Biochemist: How does an antibody grip a surface that mixes acidic and basic side chains with exposed hydrophobic ones? That is the problem posed by this DUF4926 domain-containing protein from Chloroflexales.

The target: MNVEDMLPKYRHGDRVRIDPSVETLPALPSYQGVIIEAIPSHAEQRMGYNLQIDGDIRQARRWFFYEDQLTLVSS

The starting Fv: VH: QVQLQESGPGLVAPSQSLSITCTVSGFSLTSKGVNWVRQPPGKGLEWLGMITHDGNTNYNSALKSRLSISKDNSKSQVFLKMNSLHTDDTARYYCARYHGLQMDYWGQGTTLTVSS VL: DIVLTQSPASLSASVGETVTITCRASGNINKILAWYQQKQGKSPQLLVYYADQLEDGVPSRFSGSGSGTQYSLKINSLQPDDFGSYYCQHDYGLPLTFGGGTKLEIK

Predicted structure:
């Protein structure tokens, strides 16, 4: 399966929750954030996303998660 | 804390096979893929291939016929096998964690010398 | 396969100078490009991902930019610790490829 068969489940502006079992370094300031951009991973054959995480004082920082690590909170 | 460490034979004769083991800690091989990258002395980085979280493999096109990557999730080990070694295969071999479309943690590498 | 062409291949500069290294892709890679630093005798370390996002802990004097086929890494106010080799890498499709590298040496 290649990337052109993958459709993103989430769109820019969607609010999502990160699976609390996901390990990050540094630790997440929150387990909620907003989808900035969908970025498919050809190698992992998974949709991924750059997020802005609630409470992160570095406003330009993006955090990457795969689609299966996220659940929708609101559109 | 994420760590990767390569271990290999050091010196191998031409035409023989190479086996290198990457032992990982601080993450699960069922969650993240692992890349193999080599660097000949004084030269740049060359991607060899990877194994994904679910066990699929992808290889450098030029080396595909000689490479095999596998893993043992329960032992936290990834294996690189390369057949029909040439002196050109002399290099430092790295494993690196695949996350977020990049290689975020690298092992220190292990040197392979292919010589008679 | 997507080929990444880095320039220059080598560069001499003094502490305090600003330098720019470029990476050109043979096809559009949609900002799916990372930059790595390799100091002499050490493993590569991730500096920049998604073309312009700094990895945590990387000094703000580093910045990445670009889109499409043209990408750059800029290092402001060079420090002694910045000398070494720099590589770009794409992951827009398989296989993954690295650029040929840029060696940054003290003048």
């Amino acid at each position: 399966m290649n990337v052109e068969d993958m459709l993103p489940k989430y769109r820019h502006g969607d609010r999502v929750r990160i699976d609390p079992s996901v390990e990050t370094l540094p630790a997440l300031p929150s387990y909620q954030g907003v989808i900035i951009e969908a970025i498919p991973s050809h190698a992992e054959q998974r949709m991924g996303y750059n997020l802005q995480i609630d409470g992160d004082i570095r406003q330009a920082r993006r955090w990457f998660f795969y689609e299966d690590q996220l659940t929708l909170v609101s559109s | 804390q994420v760590q990767l460490q390569e271990s290999g034979p050091g010196l191998v004769a031409p035409s023989q096979s190479l086996s290198i083991t990457c032992t990982v800690s601080g993450f699960s091989l069922t969650s993240k893929g692992v890349n193999w990258v080599r660097q000949p002395p004084g030269k740049g980085l060359e991607w060899l291939g990877m194994i994904t979280h679910d066990g699929n493999t992808n290889y450098n096109s030029a080396l595909k016929s000689r490479l095999s990557i596998s893993k043992d999730n329960s032992k936290s080990q990834v294996f690189l096998k390369m057949n029909s070694l040439h002196t050109d295969d002399t290099a430092r071999y790295y494993c690196a964690r695949y996350h977020g479309l990049q290689m975020d943690y690298w092992g220190q590498g292990t040197t392979l010398t292919v010589s008679s | 396969d997507i080929v990444l062409t880095q320039s220059p291949a080598s560069l001499s500069a003094s502490v305090g100078e600003t330098v720019t290294i470029t990476c050109r892709a043979s096809g559009n890679i949609n900002k799916i490009l990372a930059w790595y630093q390799q100091k002499q005798g050490k493993s590569p370390q991730l500096l920049v991902y998604y073309a312009d996002q700094l990895e945590d802990g990387v000094p703000s004097r580093f910045s990445g930019s670009g889109s499409g086929t043209q990408y750059s890494l800029k290092i402001n106010s060079l420090q002694p610790d910045d000398f070494g080799s720099y590589y770009c890498q794409h992951d827009y499709g398989l296989p993954l490829t690295f650029g040929g590298g840029t060696k940054l040496e003290i003048k």

Structural biologist: Every structure and binding verdict here comes from computation, not experiment. Numbering is sequential along each chain. Antibody residues are marked VH or VL, and unmarked ones are the target's.

Biochemist: VH Leu101, in CDR-H3, rests against Ile39, Ser41 and Phe64. How does VH L101D affect the bound state?

Structural biologist: It is predicted to destabilise it, and no reliable pose emerges. A carboxylate probably pays to shed water beside those hydrophobic side chains.

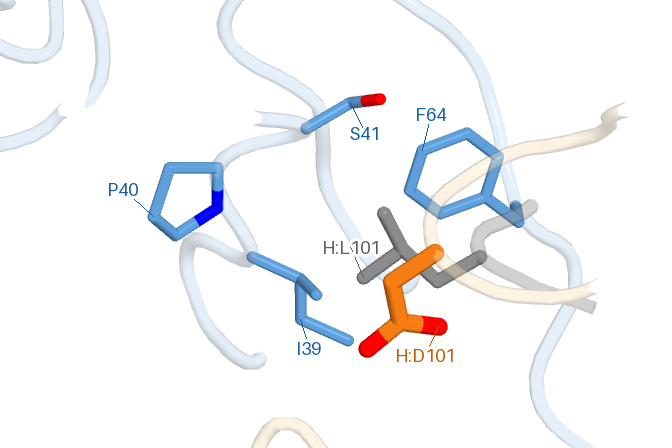
VH L101D near Ile39, Ser41 and Phe64, with the old side chain gray, the new one orange and target residues blue. These views use one predicted model apiece and draw its polar contacts as dashes; the text counts only contacts that most of the models share.

Biochemist: VL Asp56 contacts Pro26 and forms salt bridges with Arg58 and Arg61, while VL Gly93 grazes His42. Is VL D56K/G93A worse at binding?

Structural biologist: Yes, it is predicted to be worse, with no trustworthy pose. The arginines may repel lysine, though either substitution could be responsible.

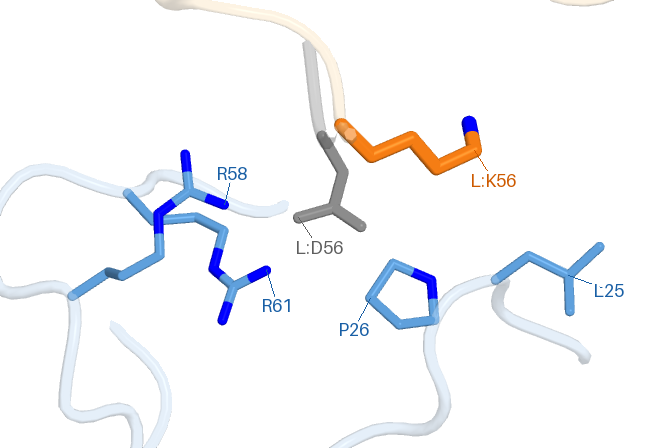
VL D56K, overlaid on the earlier pose, near Pro26, Arg58 and Arg61.

Biochemist: VH Gly26 brushes Glu23, and VH Met50 packs against Ala43. How would binding shift with VH G26K/M50Y?

Structural biologist: It would likely weaken, the model suggests, and the pose is uncertain. A rigid ring might crowd Ala43, but the lysine's part is unknown.

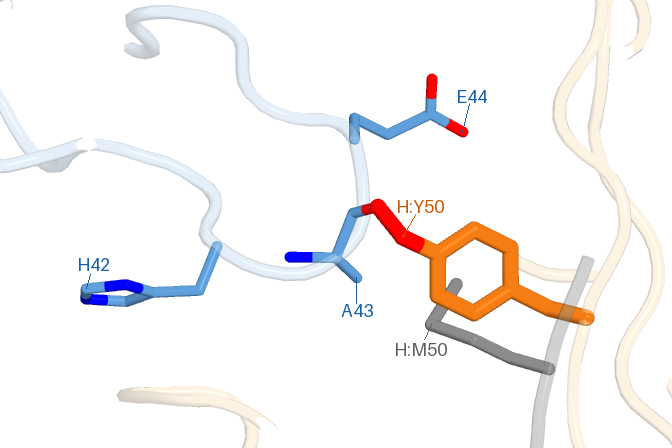
VH M50Y near His42, Ala43 and Glu44.

Biochemist: VH Thr52 lies against Glu44, and VL Leu54 just reaches Arg58. Does VH T52K with VL L54D bind more tightly?

Structural biologist: No, less tightly, by prediction, with no dependable pose. Both new charges look complementary, so poor fit or desolvation may outweigh the attraction.

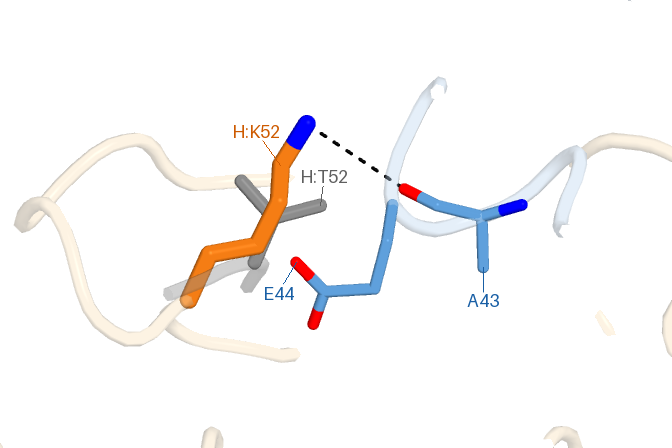
VH T52K near Ala43 and Glu44.

Biochemist: VH His53 hydrogen-bonds to Glu44 and leans on Arg46, while VH Asn58 skims Ala43. Is VH H53N/N58D expected to increase affinity?

Structural biologist: No, a large decrease is expected, and the pose is unresolved. Losing the ring against Arg46 could hurt, as could adding an acid near Glu44.

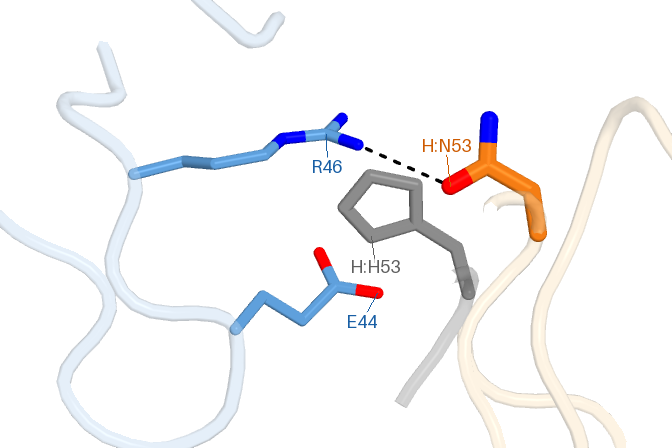
VH H53N near Glu44 and Arg46.

Biochemist: VH Gly33 and VH Tyr105 lightly touch Glu44 and Leu25, respectively. Tell me what VH G33N/Y105R does to affinity.

Structural biologist: It lowers predicted affinity and leaves no convincing pose. Such faint contacts explain little, though there may be no room for a side chain at VH 33.

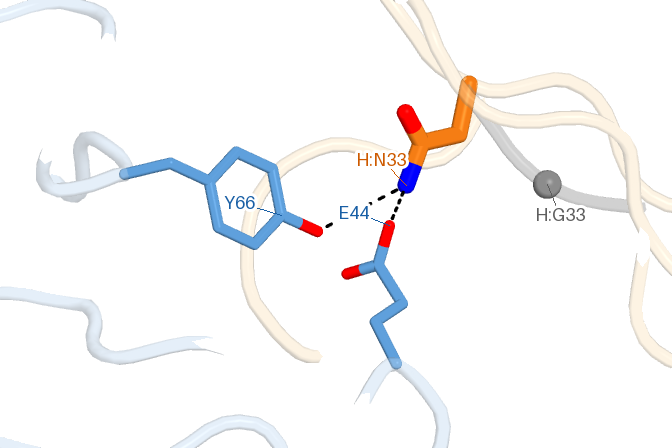
VH G33N near Glu44 and Tyr66.

Biochemist: VH Leu101 sits on the Ile39–Phe64 patch, and VL Leu94 on Ala43. What is the impact of VH L101Q with VL L94W?

Structural biologist: The modelled complex is destabilised, its geometry uncertain. Both polar replacements of VH Leu101 fit a preference for hydrocarbon there, although the bulky tryptophan confounds this one.

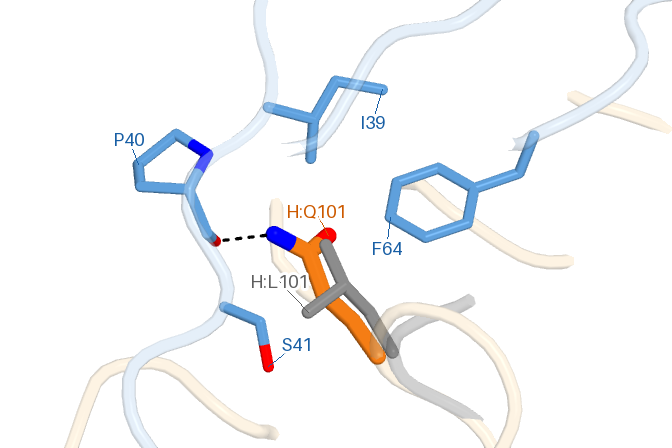
VH L101Q near Ile39, Ser41 and Phe64.

Biochemist: VL Ile32, in CDR-L1, packs against Ile39. Is the VL I32K mutant a worse binder?

Structural biologist: No, the predictions are comparable, so the starting Fv remains the working design. Lysine hydrogen-bonds to the Pro40 backbone. VH His99 gains packing and a backbone hydrogen bond with Phe64, while VH Leu101 loses its hold on that residue. The gains and losses apparently cancel.

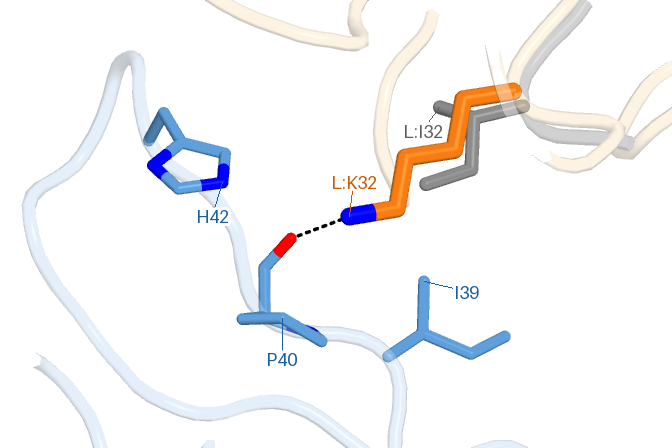
VL I32K near Ile39, Pro40 and His42.

Biochemist: VL Leu96, in CDR-L3, makes no consistent contact. Would VL L96F shift binding?

Structural biologist: Probably not, according to the model. The ring reaches Ala43, but touching one methyl group may add too little. Leucine stays.

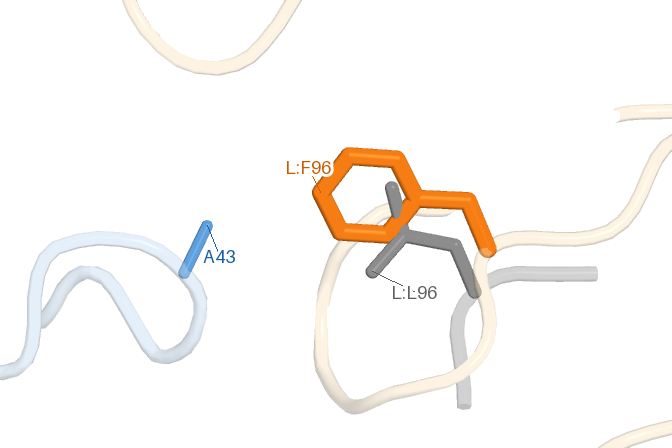
VL L96F near Ala43.

Biochemist: VH Asn58 only skims Ala43. Does VH N58S tighten binding?

Structural biologist: No, it is predicted to bind about as tightly and is set aside. Serine has no stable contact, while VH Tyr105 settles against Leu25. The amide seems dispensable in this design.

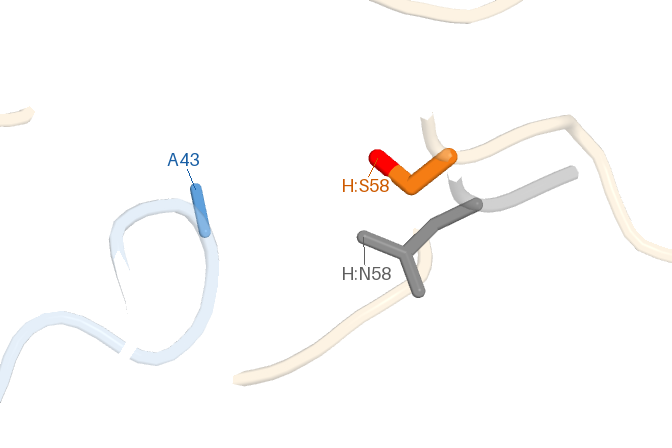
VH N58S near Ala43.

Biochemist: VL Ile32 touches Ile39, and the backbone of VL Tyr92 hydrogen-bonds to His42. Should VL I32E/Y92N increase affinity?

Structural biologist: No, a large decrease is expected, with no credible pose. Glutamate cannot donate the hydrogen bond that lysine offered Pro40. Removing the tyrosine ring might also unsettle CDR-L3.

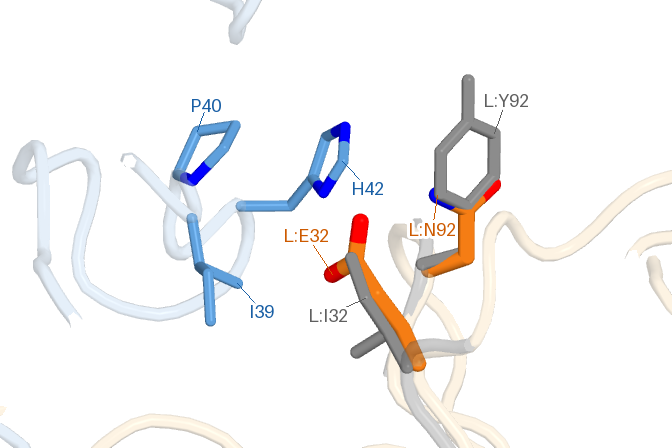
VL I32E/Y92N, overlaid on the earlier pose, near Ile39, Pro40 and His42.

Biochemist: VH Phe27, in CDR-H1, grazes Glu23. What does VH F27Y do to affinity?

Structural biologist: It leaves computed affinity essentially unchanged, and is not kept. Tyrosine makes no lasting contact, so this position is probably peripheral.

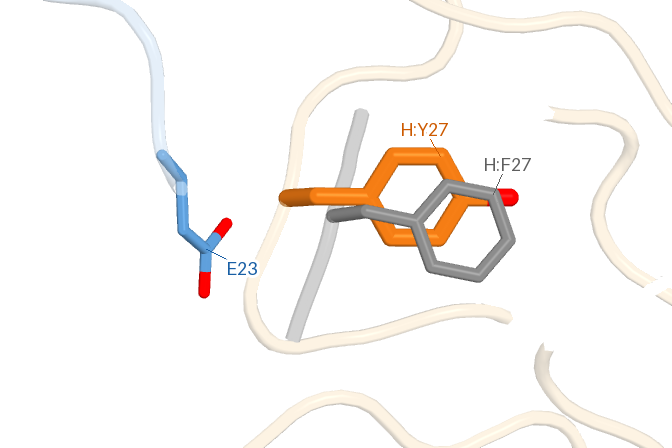
VH F27Y near Glu23.

Biochemist: VH His53 engages Glu44 and Arg46, and VL Asp56 meets Pro26, Arg58 and Arg61. How does VH H53Y with VL D56Q affect the bound state?

Structural biologist: It is predicted to stabilise it, making this the working design. Tyrosine packs against Glu44 and Arg46 without histidine's hydrogen bond. Glutamine keeps Pro26 but gives up both salt bridges, and the VH Gly100 backbone now hydrogen-bonds to Tyr66. A broader ring may suit Arg46, and exposed salt bridges can be worth little, but neither substitution is isolated.

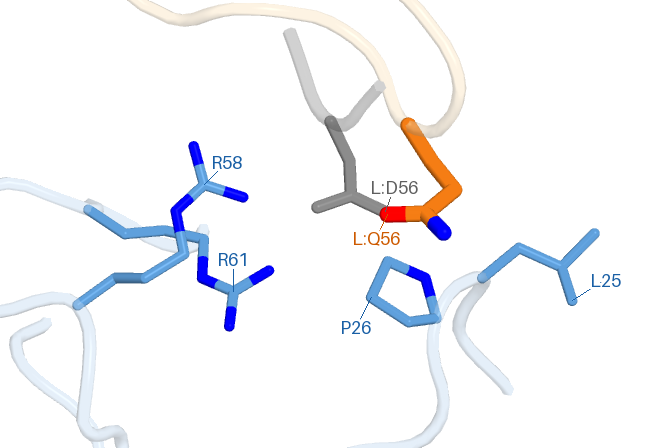
VL D56Q near Pro26, Arg58 and Arg61.

Biochemist: In CDR-H3, VH Tyr98 covers Ala43 and Glu44, and VH Gly100 has that bond to Tyr66. Is VH Y98H/G100N worse at binding than the working design?

Structural biologist: No, it is predicted to be better, and both substitutions carry forward. Histidine touches only Glu44, while asparagine keeps the backbone bond and adds packing against Phe64. VH Tyr53 trades Glu44 packing for a backbone hydrogen bond. VL Tyr50 gains a hydrogen bond to Asn50 but stops packing on Glu37, VL Gln56 reaches Leu25, and VL Gln53 loses a bond to the Ala60 backbone. Covering more of Phe64 plausibly helps, though so much shifts that credit is unclear.

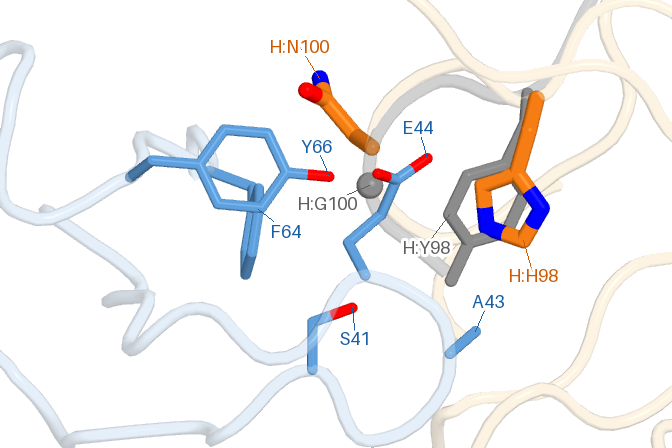
VH Y98H/G100N near Ala43, Glu44, Phe64 and Tyr66.

Biochemist: VL Gly93, in CDR-L3, sits at the fringe of His42. How would binding shift with VL G93D?

Structural biologist: It would probably strengthen, by the prediction, so aspartate joins the working design. It still only grazes His42, while VL Gln53 picks up a hydrogen bond to the Arg62 backbone. The local contacts don't explain the gain; a stiffer loop or favorable electrostatics might.

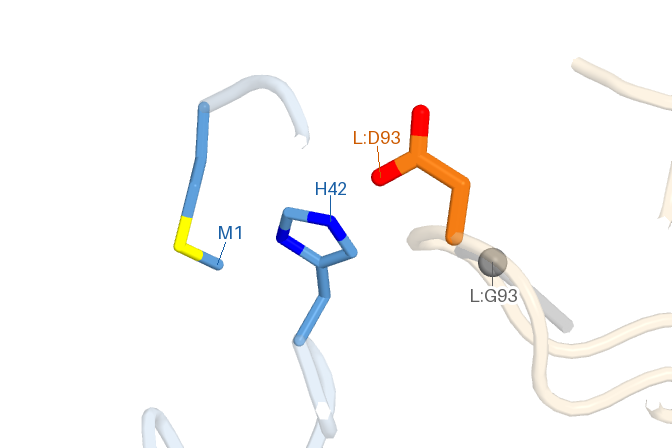
VL G93D near Met1 and His42.

Biochemist: VH Tyr105 now has no consistent contact, while VL Tyr50 hydrogen-bonds to Glu37 and packs against Ile39 and Asn50. Does VH Y105A with VL Y50E bind more tightly?

Structural biologist: No, it is predicted to bind far less tightly, with no reliable pose. Glutamate would remove the ring's packing and put like charges together at Glu37. Alanine could also weaken support for CDR-H3.

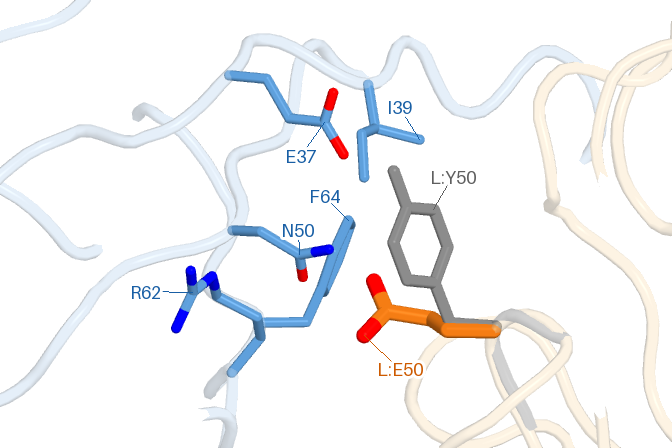
VL Y50E, overlaid on the earlier pose, near Glu37, Ile39 and Asn50.

Biochemist: Which design comes out best?

Structural biologist: The one carrying VH H53Y/Y98H/G100N and VL D56Q/G93D. It is predicted to bind far better than the starting Fv, with moderate confidence in the interface.

Its sequence: VH: QVQLQESGPGLVAPSQSLSITCTVSGFSLTSKGVNWVRQPPGKGLEWLGMITYDGNTNYNSALKSRLSISKDNSKSQVFLKMNSLHTDDTARYYCARHHNLQMDYWGQGTTLTVSS VL: DIVLTQSPASLSASVGETVTITCRASGNINKILAWYQQKQGKSPQLLVYYADQLEQGVPSRFSGSGSGTQYSLKINSLQPDDFGSYYCQHDYDLPLTFGGGTKLEIK

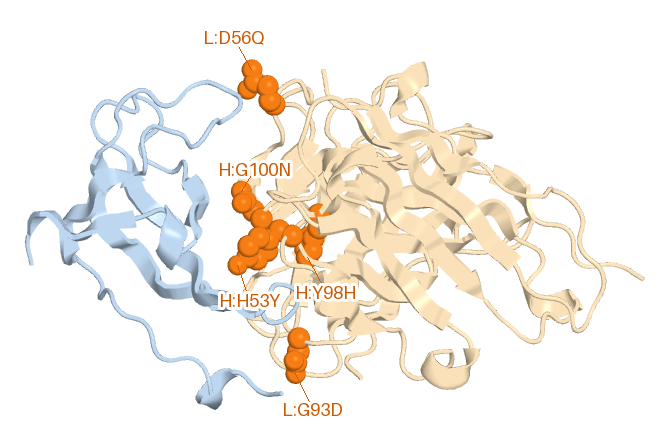
The final complex, with the target pale blue, the binder pale orange and side chains changed from the start as orange spheres.

Biochemist: What does this target want from a binder?

Structural biologist: The predictions favor covering Ile39 and Phe64 with largely nonpolar surface: leucine at VH 101, isoleucine at VL 32, where lysine is tolerated, and tyrosine at VL 50, which also bonds to Glu37. Asparagine at VH 100 adds Phe64 contact while its backbone holds Tyr66.

Around His42 to Arg46, they favor an aromatic ring at VH 53, with VH Met50, VH Thr52 and VL Leu94 packing alongside. VH Asn58 and VL Gln53 bond to the backbone at Ala43 and Arg62. Neutral glutamine serves at VL 56 against Pro26, and aspartate at VL 93 has the only gain isolated to one substitution.

They disfavor an acid at VH 101. Less certainly, since these come in pairs, avoid acids at VL 32 and VL 50, lysine at VL 56, extra bulk at VH 33, VH 50, VH 52 or VL 94, and counting on a new charge simply because its opposite lies nearby.